# Fitting a nanobody to a STAS/SEC14 domain-containing protein

A tryptophan on a β-strand marks the binding site on this target, a STAS/SEC14 domain-containing protein from Flavobacteriales. Together with a nearby phenylalanine and the face of a helix, it offers a nonpolar surface to the binder, a 118-residue nanobody. All structures and outcomes here are computed predictions, untested by experiment.

Target sequence: MKYKFYKDIIETTGTIILGVMPEEEKINVLFRFGDSGWTPQKIQTLIEGVEHSKNKESDVSFDWQNEDVFFRSNKYGVFFVDLMKQRAGEKSKKQDLDLNHDEFIKFLQDFKKFVEENS

Starting nanobody: EVQLVESGGGLVQAGGSLRLSCAASGFPVGLYIMGWYRQAPGKQRVVVASITLFGDTNYPDSVKGRFTISRDNAKNTVYLQMNSLKPEDTAVYYCAKINPYDSSVDHWGQGTQVTVSS

Modelled complex:
Amino acid sequence: MKYKFYKDIIETTGTIILGVMPEEEKINVLFRFGDSGWTPQKIQTLIEGVEHSKNKESDVSFDWQNEDVFFRSNKYGVFFVDLMKQRAGEKSKKQDLDLNHDEFIKFLQDFKKFVEENS
Amino acid sequence: EVQLVESGGGLVQAGGSLRLSCAASGFPVGLYIMGWYRQAPGKQRVVVASITLFGDTNYPDSVKGRFTISRDNAKNTVYLQMNSLKPEDTAVYYCAKINPYDSSVDHWGQGTQVTVSS
């Protein structure tokens, strides 16, 4: 996957946004991870949830969302839904992105490092 | 298999305090949204506290400042501290594992009765 991270400031409030700039159309939903509240600890919690979801016990997934994106991680992989598209009244497609666990964990580790360096 | 077992309910006088416990198994409580609901006789089951995986808490106005949700991840247990109890707090209290997508409940406990006498 090709992506970069960014830091931005909302001029009207001074709020700091730490986020993701996808460089491939197929991963565009990852843009929705941009948020004002990221800490390294919050990202580490997501990594732990995805790791736990690899368990062969099929009944328990790790699900997470913010206002703009949802993902479900289970033993089969990680499945993303773009919630902002749904709110805009567009016809919802199936999952907007599917990743394997290692791909998503690598992304989260990279994002955690960026947040550590820019917090 | 997911299980939620509530305890700590009972009879208490108005103005008193009570601490409910929810022992969870089959999943780590610290990775999920957990909540306490209550159902008074003849009424709908309603949320009275929630805690996210990041530790953010939420309460309706009816209990805000009196009720506190917390968790102990090492014991895999969620708590509800209830202070300044009123007769209106009389209900069956349920522990719940909440789905973030639609705020529905994935799993309920069996419930514990709380009775507040005047």

Numbering runs sequentially along each chain and follows no antibody scheme. In the starting model, the binder's CDR2 sets L53 and F54 against that tryptophan, W64, and the helix. CDR1 meets the helix around target H52 and the stretch from V60 to F62, while CDR3 reaches from target D63 to Q86. Every mutation is in the binder.

## Y32H/P100V/Y101R

Binder Y32 rests on target V60 and F62 and hydrogen-bonds to the S61 backbone. Binder P100 meets target D63 and Q65. Binder Y101 lies against target F70 and L83, with hydrogen bonds to Q86 and, through its backbone, Q65. Is predicted binding better after these mutations, or not?

Better, yes, by a wide margin, and all three are carried forward. H32 only grazes target V60 and S61, V100 contacts D63 and F70, and R101 keeps F70 and the Q86 bond. Arginine may suit the acidic D63 nearby, but no single mutation can be given the credit.

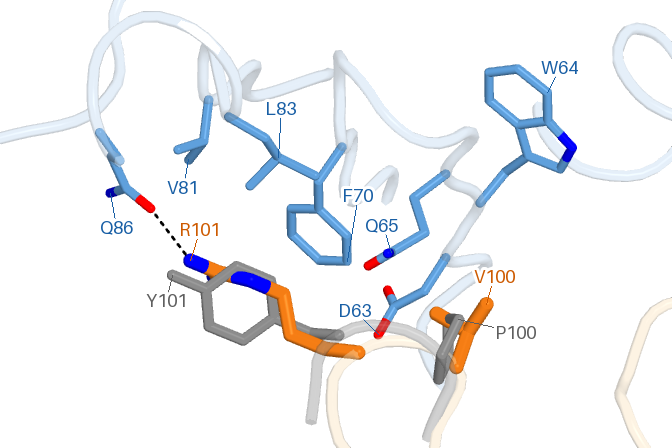
Y101R and P100V near target D63, F70 and Q86, with old side chains gray, new ones orange and target residues blue. These views use one predicted model apiece and draw its polar contacts as dashes; the description keeps to bonds found in a majority of the models.

## F54D

Binder F54 nestles among target K42, T45, L46 and W64. What is the expected affinity change with aspartate there?

A large decrease, and the nanobody can no longer be placed reliably. Aspartate could in principle pair with target K42, but this spot probably needs a large nonpolar group covering L46 and W64.

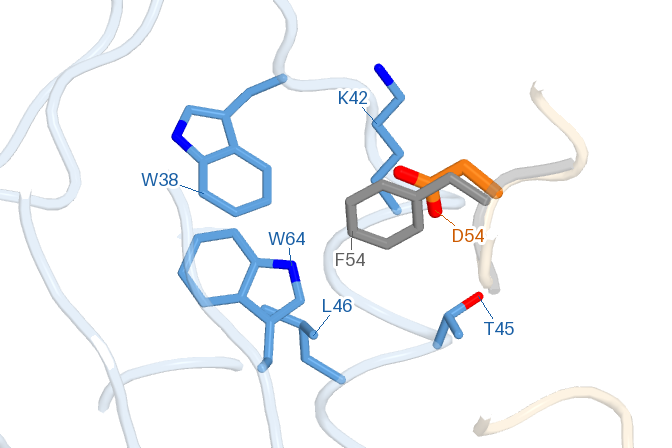
F54D, overlaid on the earlier pose, with target K42, L46 and W64.

## R101D

Binder R101 lies against target F70 and hydrogen-bonds to Q86. Is R101D predicted to be deleterious to binding?

Yes, severely, and no dependable pose emerges. Aspartate is probably too short to make both contacts, and it brings negative charge toward target D63.

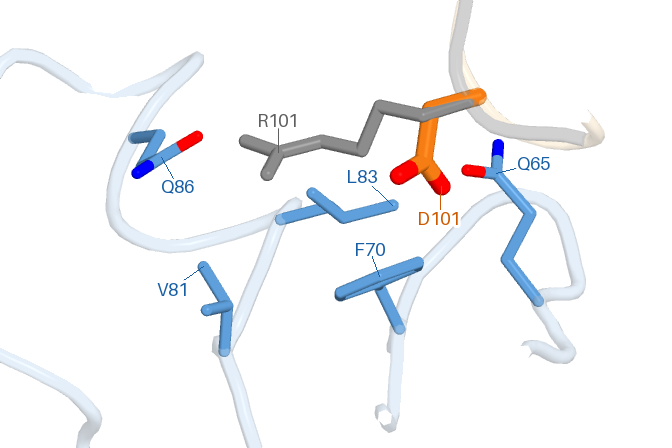
R101D, overlaid on the earlier pose, with target F70, L83 and Q86.

## P28H/H32L/F54Y

Binder P28 touches target H52, H32 skims V60 and S61, and F54 sits between the target's helix and W64. Is this variant modelled as a stronger binder than the best design so far?

No, much weaker, with its placement uncertain. Tyrosine's hydroxyl may fit poorly beside target L46, or losing proline may loosen CDR1; the effects cannot be separated.

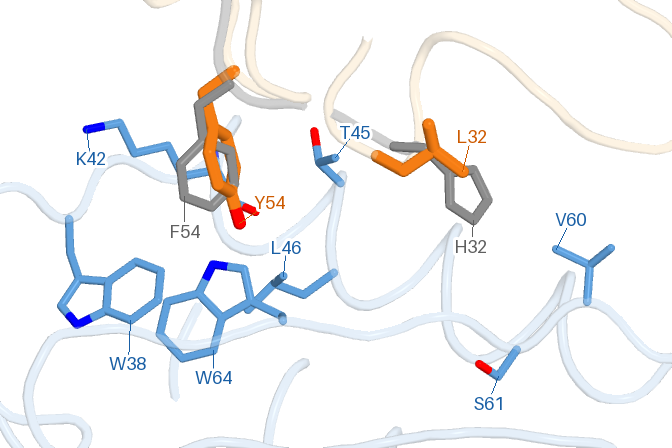
F54Y and H32L, overlaid on the earlier pose, with target L46, V60, S61 and W64.

## L31I/V100G/R101D

Binder L31 fits among target E48, G49, H52 and F62, while V100 and R101 together cover target D63, F70 and Q86. Is this variant predicted to be an improvement?

No, it is a long step backward, without a convincing pose. R101D is already damaging alone, so this says little about its companions, although glycine removes the side chain with which V100 packs.

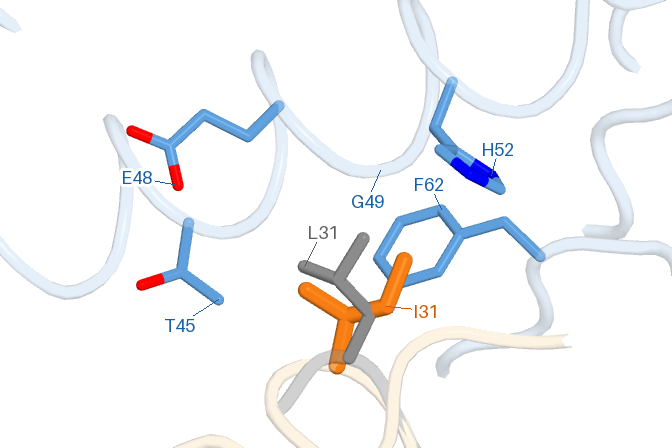
L31I, overlaid on the earlier pose, with target E48, G49, H52 and F62.

## G26N/L31F/V100Y

Binder G26 brushes target S58 and V60, L31 faces the helix at G49, and V100 meets D63 and F70. How do these mutations rate for predicted binding?

Very harmful, most likely, and the model settles on no clear complex. Two new aromatic rings may crowd places that hold smaller side chains, though the lost glycine could also matter.

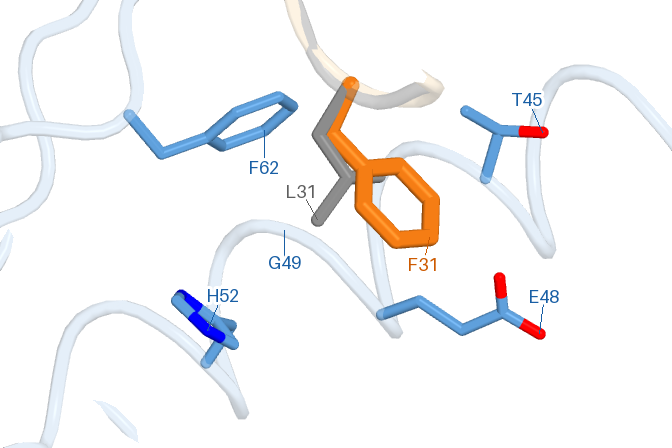
L31F, overlaid on the earlier pose, with target G49, H52 and F62.

## F54E

Binder F54 contacts target K42 as well as T45, L46 and W64, and glutamate has a longer reach than aspartate. Is computed binding better after F54E, or not?

It is far worse, with no trustworthy pose. Both acids fare alike, suggesting that a possible salt bridge to K42 cannot repay the loss of the ring and the cost of burying a charge.

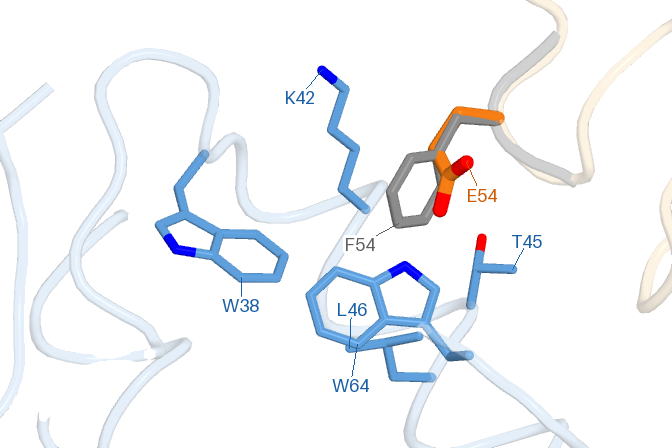
F54E, overlaid on the earlier pose, with target K42, T45, L46 and W64.

## L31I

Binder L31, between target F62 and helix residues E48, G49 and H52, now changes alone. What affinity change is expected?

A steep decrease, and the binding mode becomes uncertain. Isoleucine matches leucine in size but branches next to the backbone. The likely issue is shape: target G49 has no side chain, leaving a hollow that leucine's forked tip may fill better.

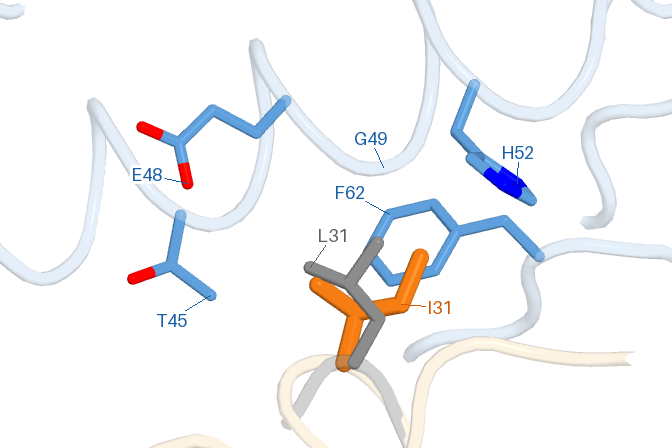
L31I alone, overlaid on the earlier pose, with target G49, H52 and F62.

## R101M

Binder R101 combines packing against target F70 with a hydrogen bond to Q86. Is methionine, also long and flexible, predicted to be deleterious?

Yes, strongly, leaving no reliable placement. Arginine and the original tyrosine both reach Q86 with a hydrogen-bond donor, which methionine and aspartate lack. The position therefore seems to need a suitable polar tip as well as length.

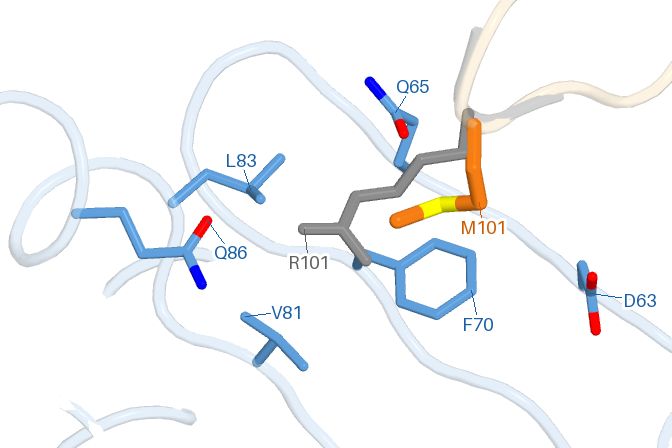
R101M, overlaid on the earlier pose, with target D63, F70 and Q86.

## G26L/P28Q/H32Q

In the binder's CDR1, P28 leans on target H52, while G26 and H32 lightly touch the target loop holding S58, V60 and S61. Is this variant expected to bind more strongly than the best design so far?

No, far more weakly, and its pose is unresolved. Glycine and proline both influence backbone shape, so replacing them may distort CDR1, but H32Q could also be responsible.

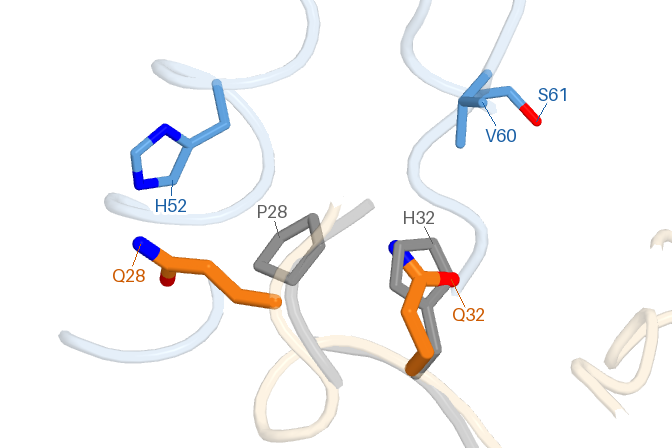
H32Q and P28Q with target H52, V60 and S61.

## T52D

Binder T52, in CDR2, makes no lasting contact with the target. Is T52D predicted to improve on the best design so far?

Yes, it is an improvement, and it is carried forward. D52 makes no lasting contact either, so contacts do not explain the gain. It might steady the turn that presents binder L53 and F54.

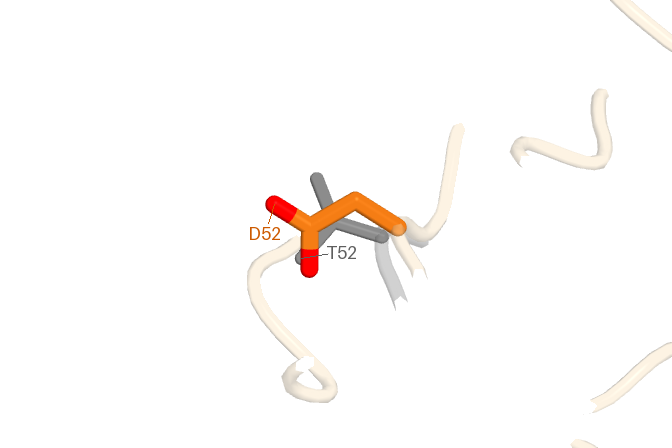
T52D, with no target residue close enough to draw.

## G30H

Binder G30 sits just before L31 in CDR1 and has no consistent target contact. How does G30H rate for predicted binding?

Beneficial, most likely, and it joins the best design so far. H30 lies against target E48 and hydrogen-bonds to it, while binder V100 trades its contact with target F70 for Q65. The gain plausibly comes from giving an acidic helix residue a polar partner.

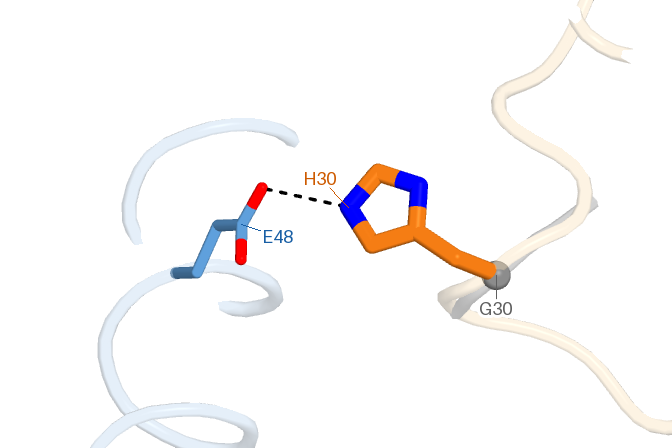
G30H with target E48.

## N58K

Binder N58, in CDR2, has no stable partner on the target. Is modelled binding better after N58K, or not?

Not better; it is about unchanged, and N58 stays. Lysine finds no stable partner either, so its charge probably just faces solvent.

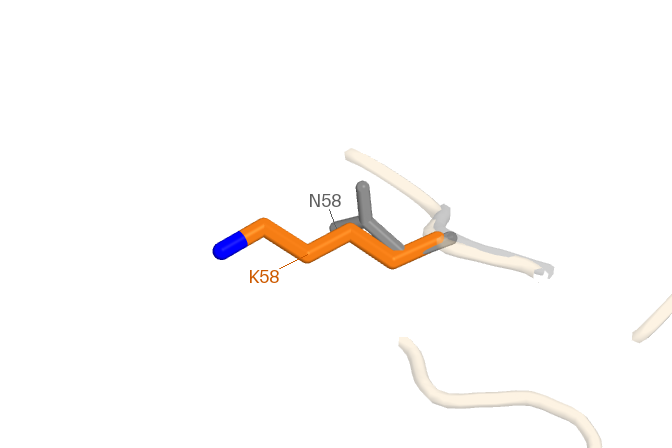
N58K, with no target residue near enough to show.

## H32Y/N58T/N99S

Binder H32, which grazes target V60 and S61, returns to tyrosine. Binder N58 and, in CDR3, N99 have no persistent contacts. What is the expected affinity change?

A decrease. Y32 regains its packing on target V60 and its bond to the S61 backbone, while T58 and S99 remain unengaged. Elsewhere, binder F27 loses target V60, V100 loses W64, and R101 loses its Q86 bond. The larger ring may shift the nanobody, trading local gains for distant losses, though N99S could also disturb CDR3.

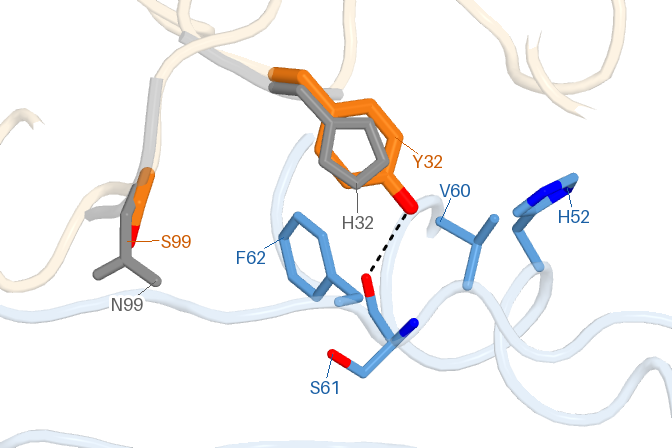
H32Y and N99S with target H52, V60, S61 and F62.

## H32T

Binder H32, with its light touch on target V60 and S61, now changes alone. Is threonine predicted to be deleterious?

Yes, highly so. T32 has no steady hold on the target, and binder F27 again loses target V60. Histidine may help arrange CDR1 so that F27 can pack, a role its own faint contacts would not reveal.

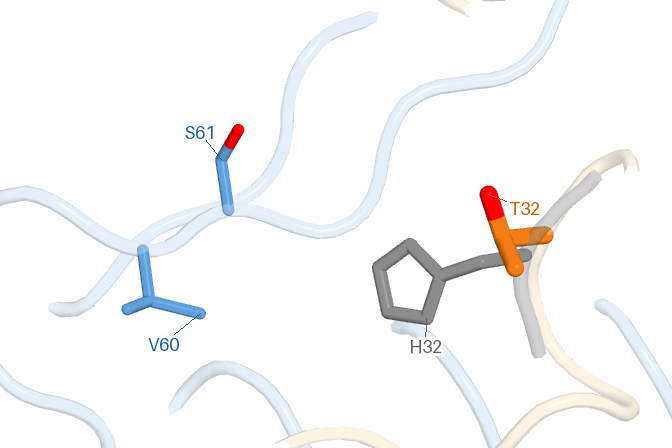
H32T with target V60 and S61.

## M34L

Binder M34, at the end of CDR1, makes no regular contact with the target. Is M34L computed to be a stronger binder than the best design so far?

No, it is roughly equivalent, and M34 stays. L34 also stays clear of the target. This position usually points into a nanobody's core, where either nonpolar side chain may serve.

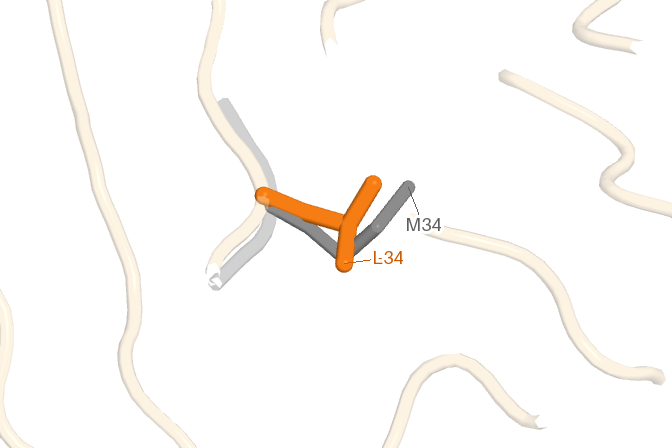
M34L, with no target residue close enough to appear.

## F27E/F54D/K97I

Binder F27 rests on target V60, which K97 of CDR3 also brushes, and F54 covers target K42, T45, L46 and W64. Is this variant predicted to be an improvement?

No, it is a major step backward, with no credible pose. F54D could account for that alone, and placing glutamate against nonpolar V60 may add to the cost.

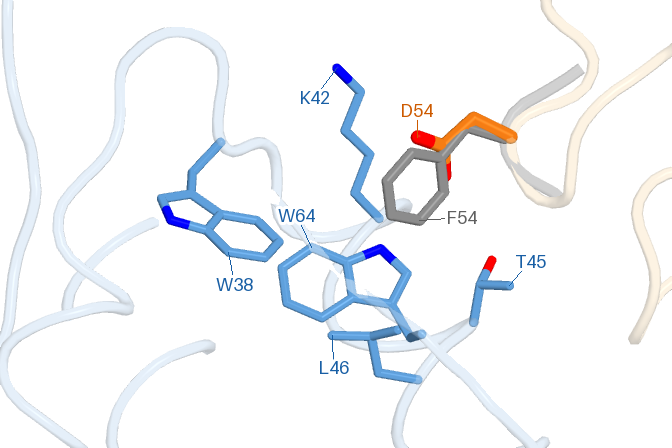
F54D, overlaid on the earlier pose, with target W38, K42, L46 and W64.

## G26I/L31H/R101Y

Binder G26 skims target S58 and V60, L31 sits between the helix and F62, and R101 engages F70 and Q86. How do these mutations rate for expected binding?

Very harmful, most likely, and the complex is poorly defined. Y101 forms an interface in the starting design, so suspicion falls more on a polar ring at the shape-sensitive position 31, although none of the three is isolated here.

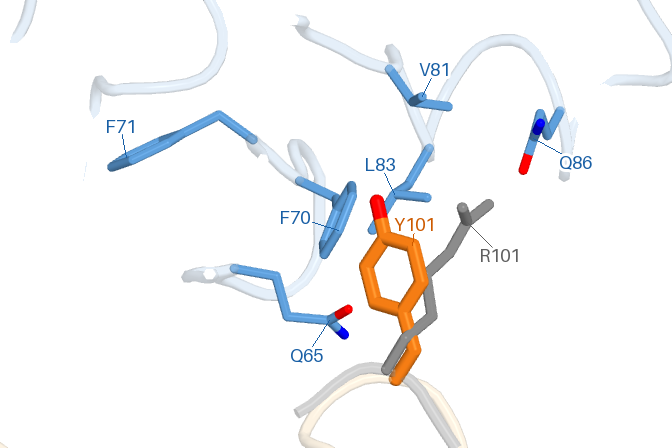
R101Y, overlaid on the earlier pose, with target Q65, F70, L83 and Q86.

## What this target wants from a binder

The best design overall carries G30H/Y32H/T52D/P100V/Y101R. It is predicted to be far better than the start, and its interface is modelled with confidence.

Final sequence: EVQLVESGGGLVQAGGSLRLSCAASGFPVHLHIMGWYRQAPGKQRVVVASIDLFGDTNYPDSVKGRFTISRDNAKNTVYLQMNSLKPEDTAVYYCAKINVRDSSVDHWGQGTQVTVSS

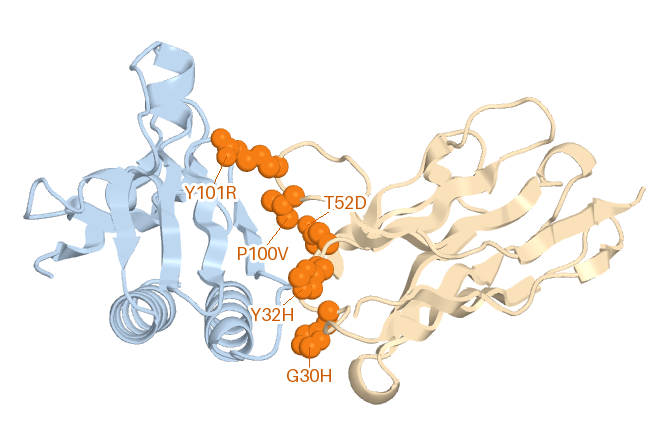
The whole final complex, with the target pale blue, the binder pale orange and side chains that differ from the start as orange spheres.

The predictions favor a closely fitted nonpolar center, with binder L31 against target G49 and F62, and binder L53 and F54 against the helix and W64. Binder F27, P28 and V100 extend the packing to target V60, H52 and the D63–Q65 strand, respectively.

At the edges they favor side chains that both pack and hydrogen-bond: H30 for target E48, and R101 for target F70 and Q86. They also favor binder H32 and D52, which make little or no contact and may support the loops.

They disfavor acids at binder position 54, even the small change to isoleucine at 31, aspartate or methionine at 101, and threonine at 32. N58K and M34L, away from the contact surface, make little predicted difference.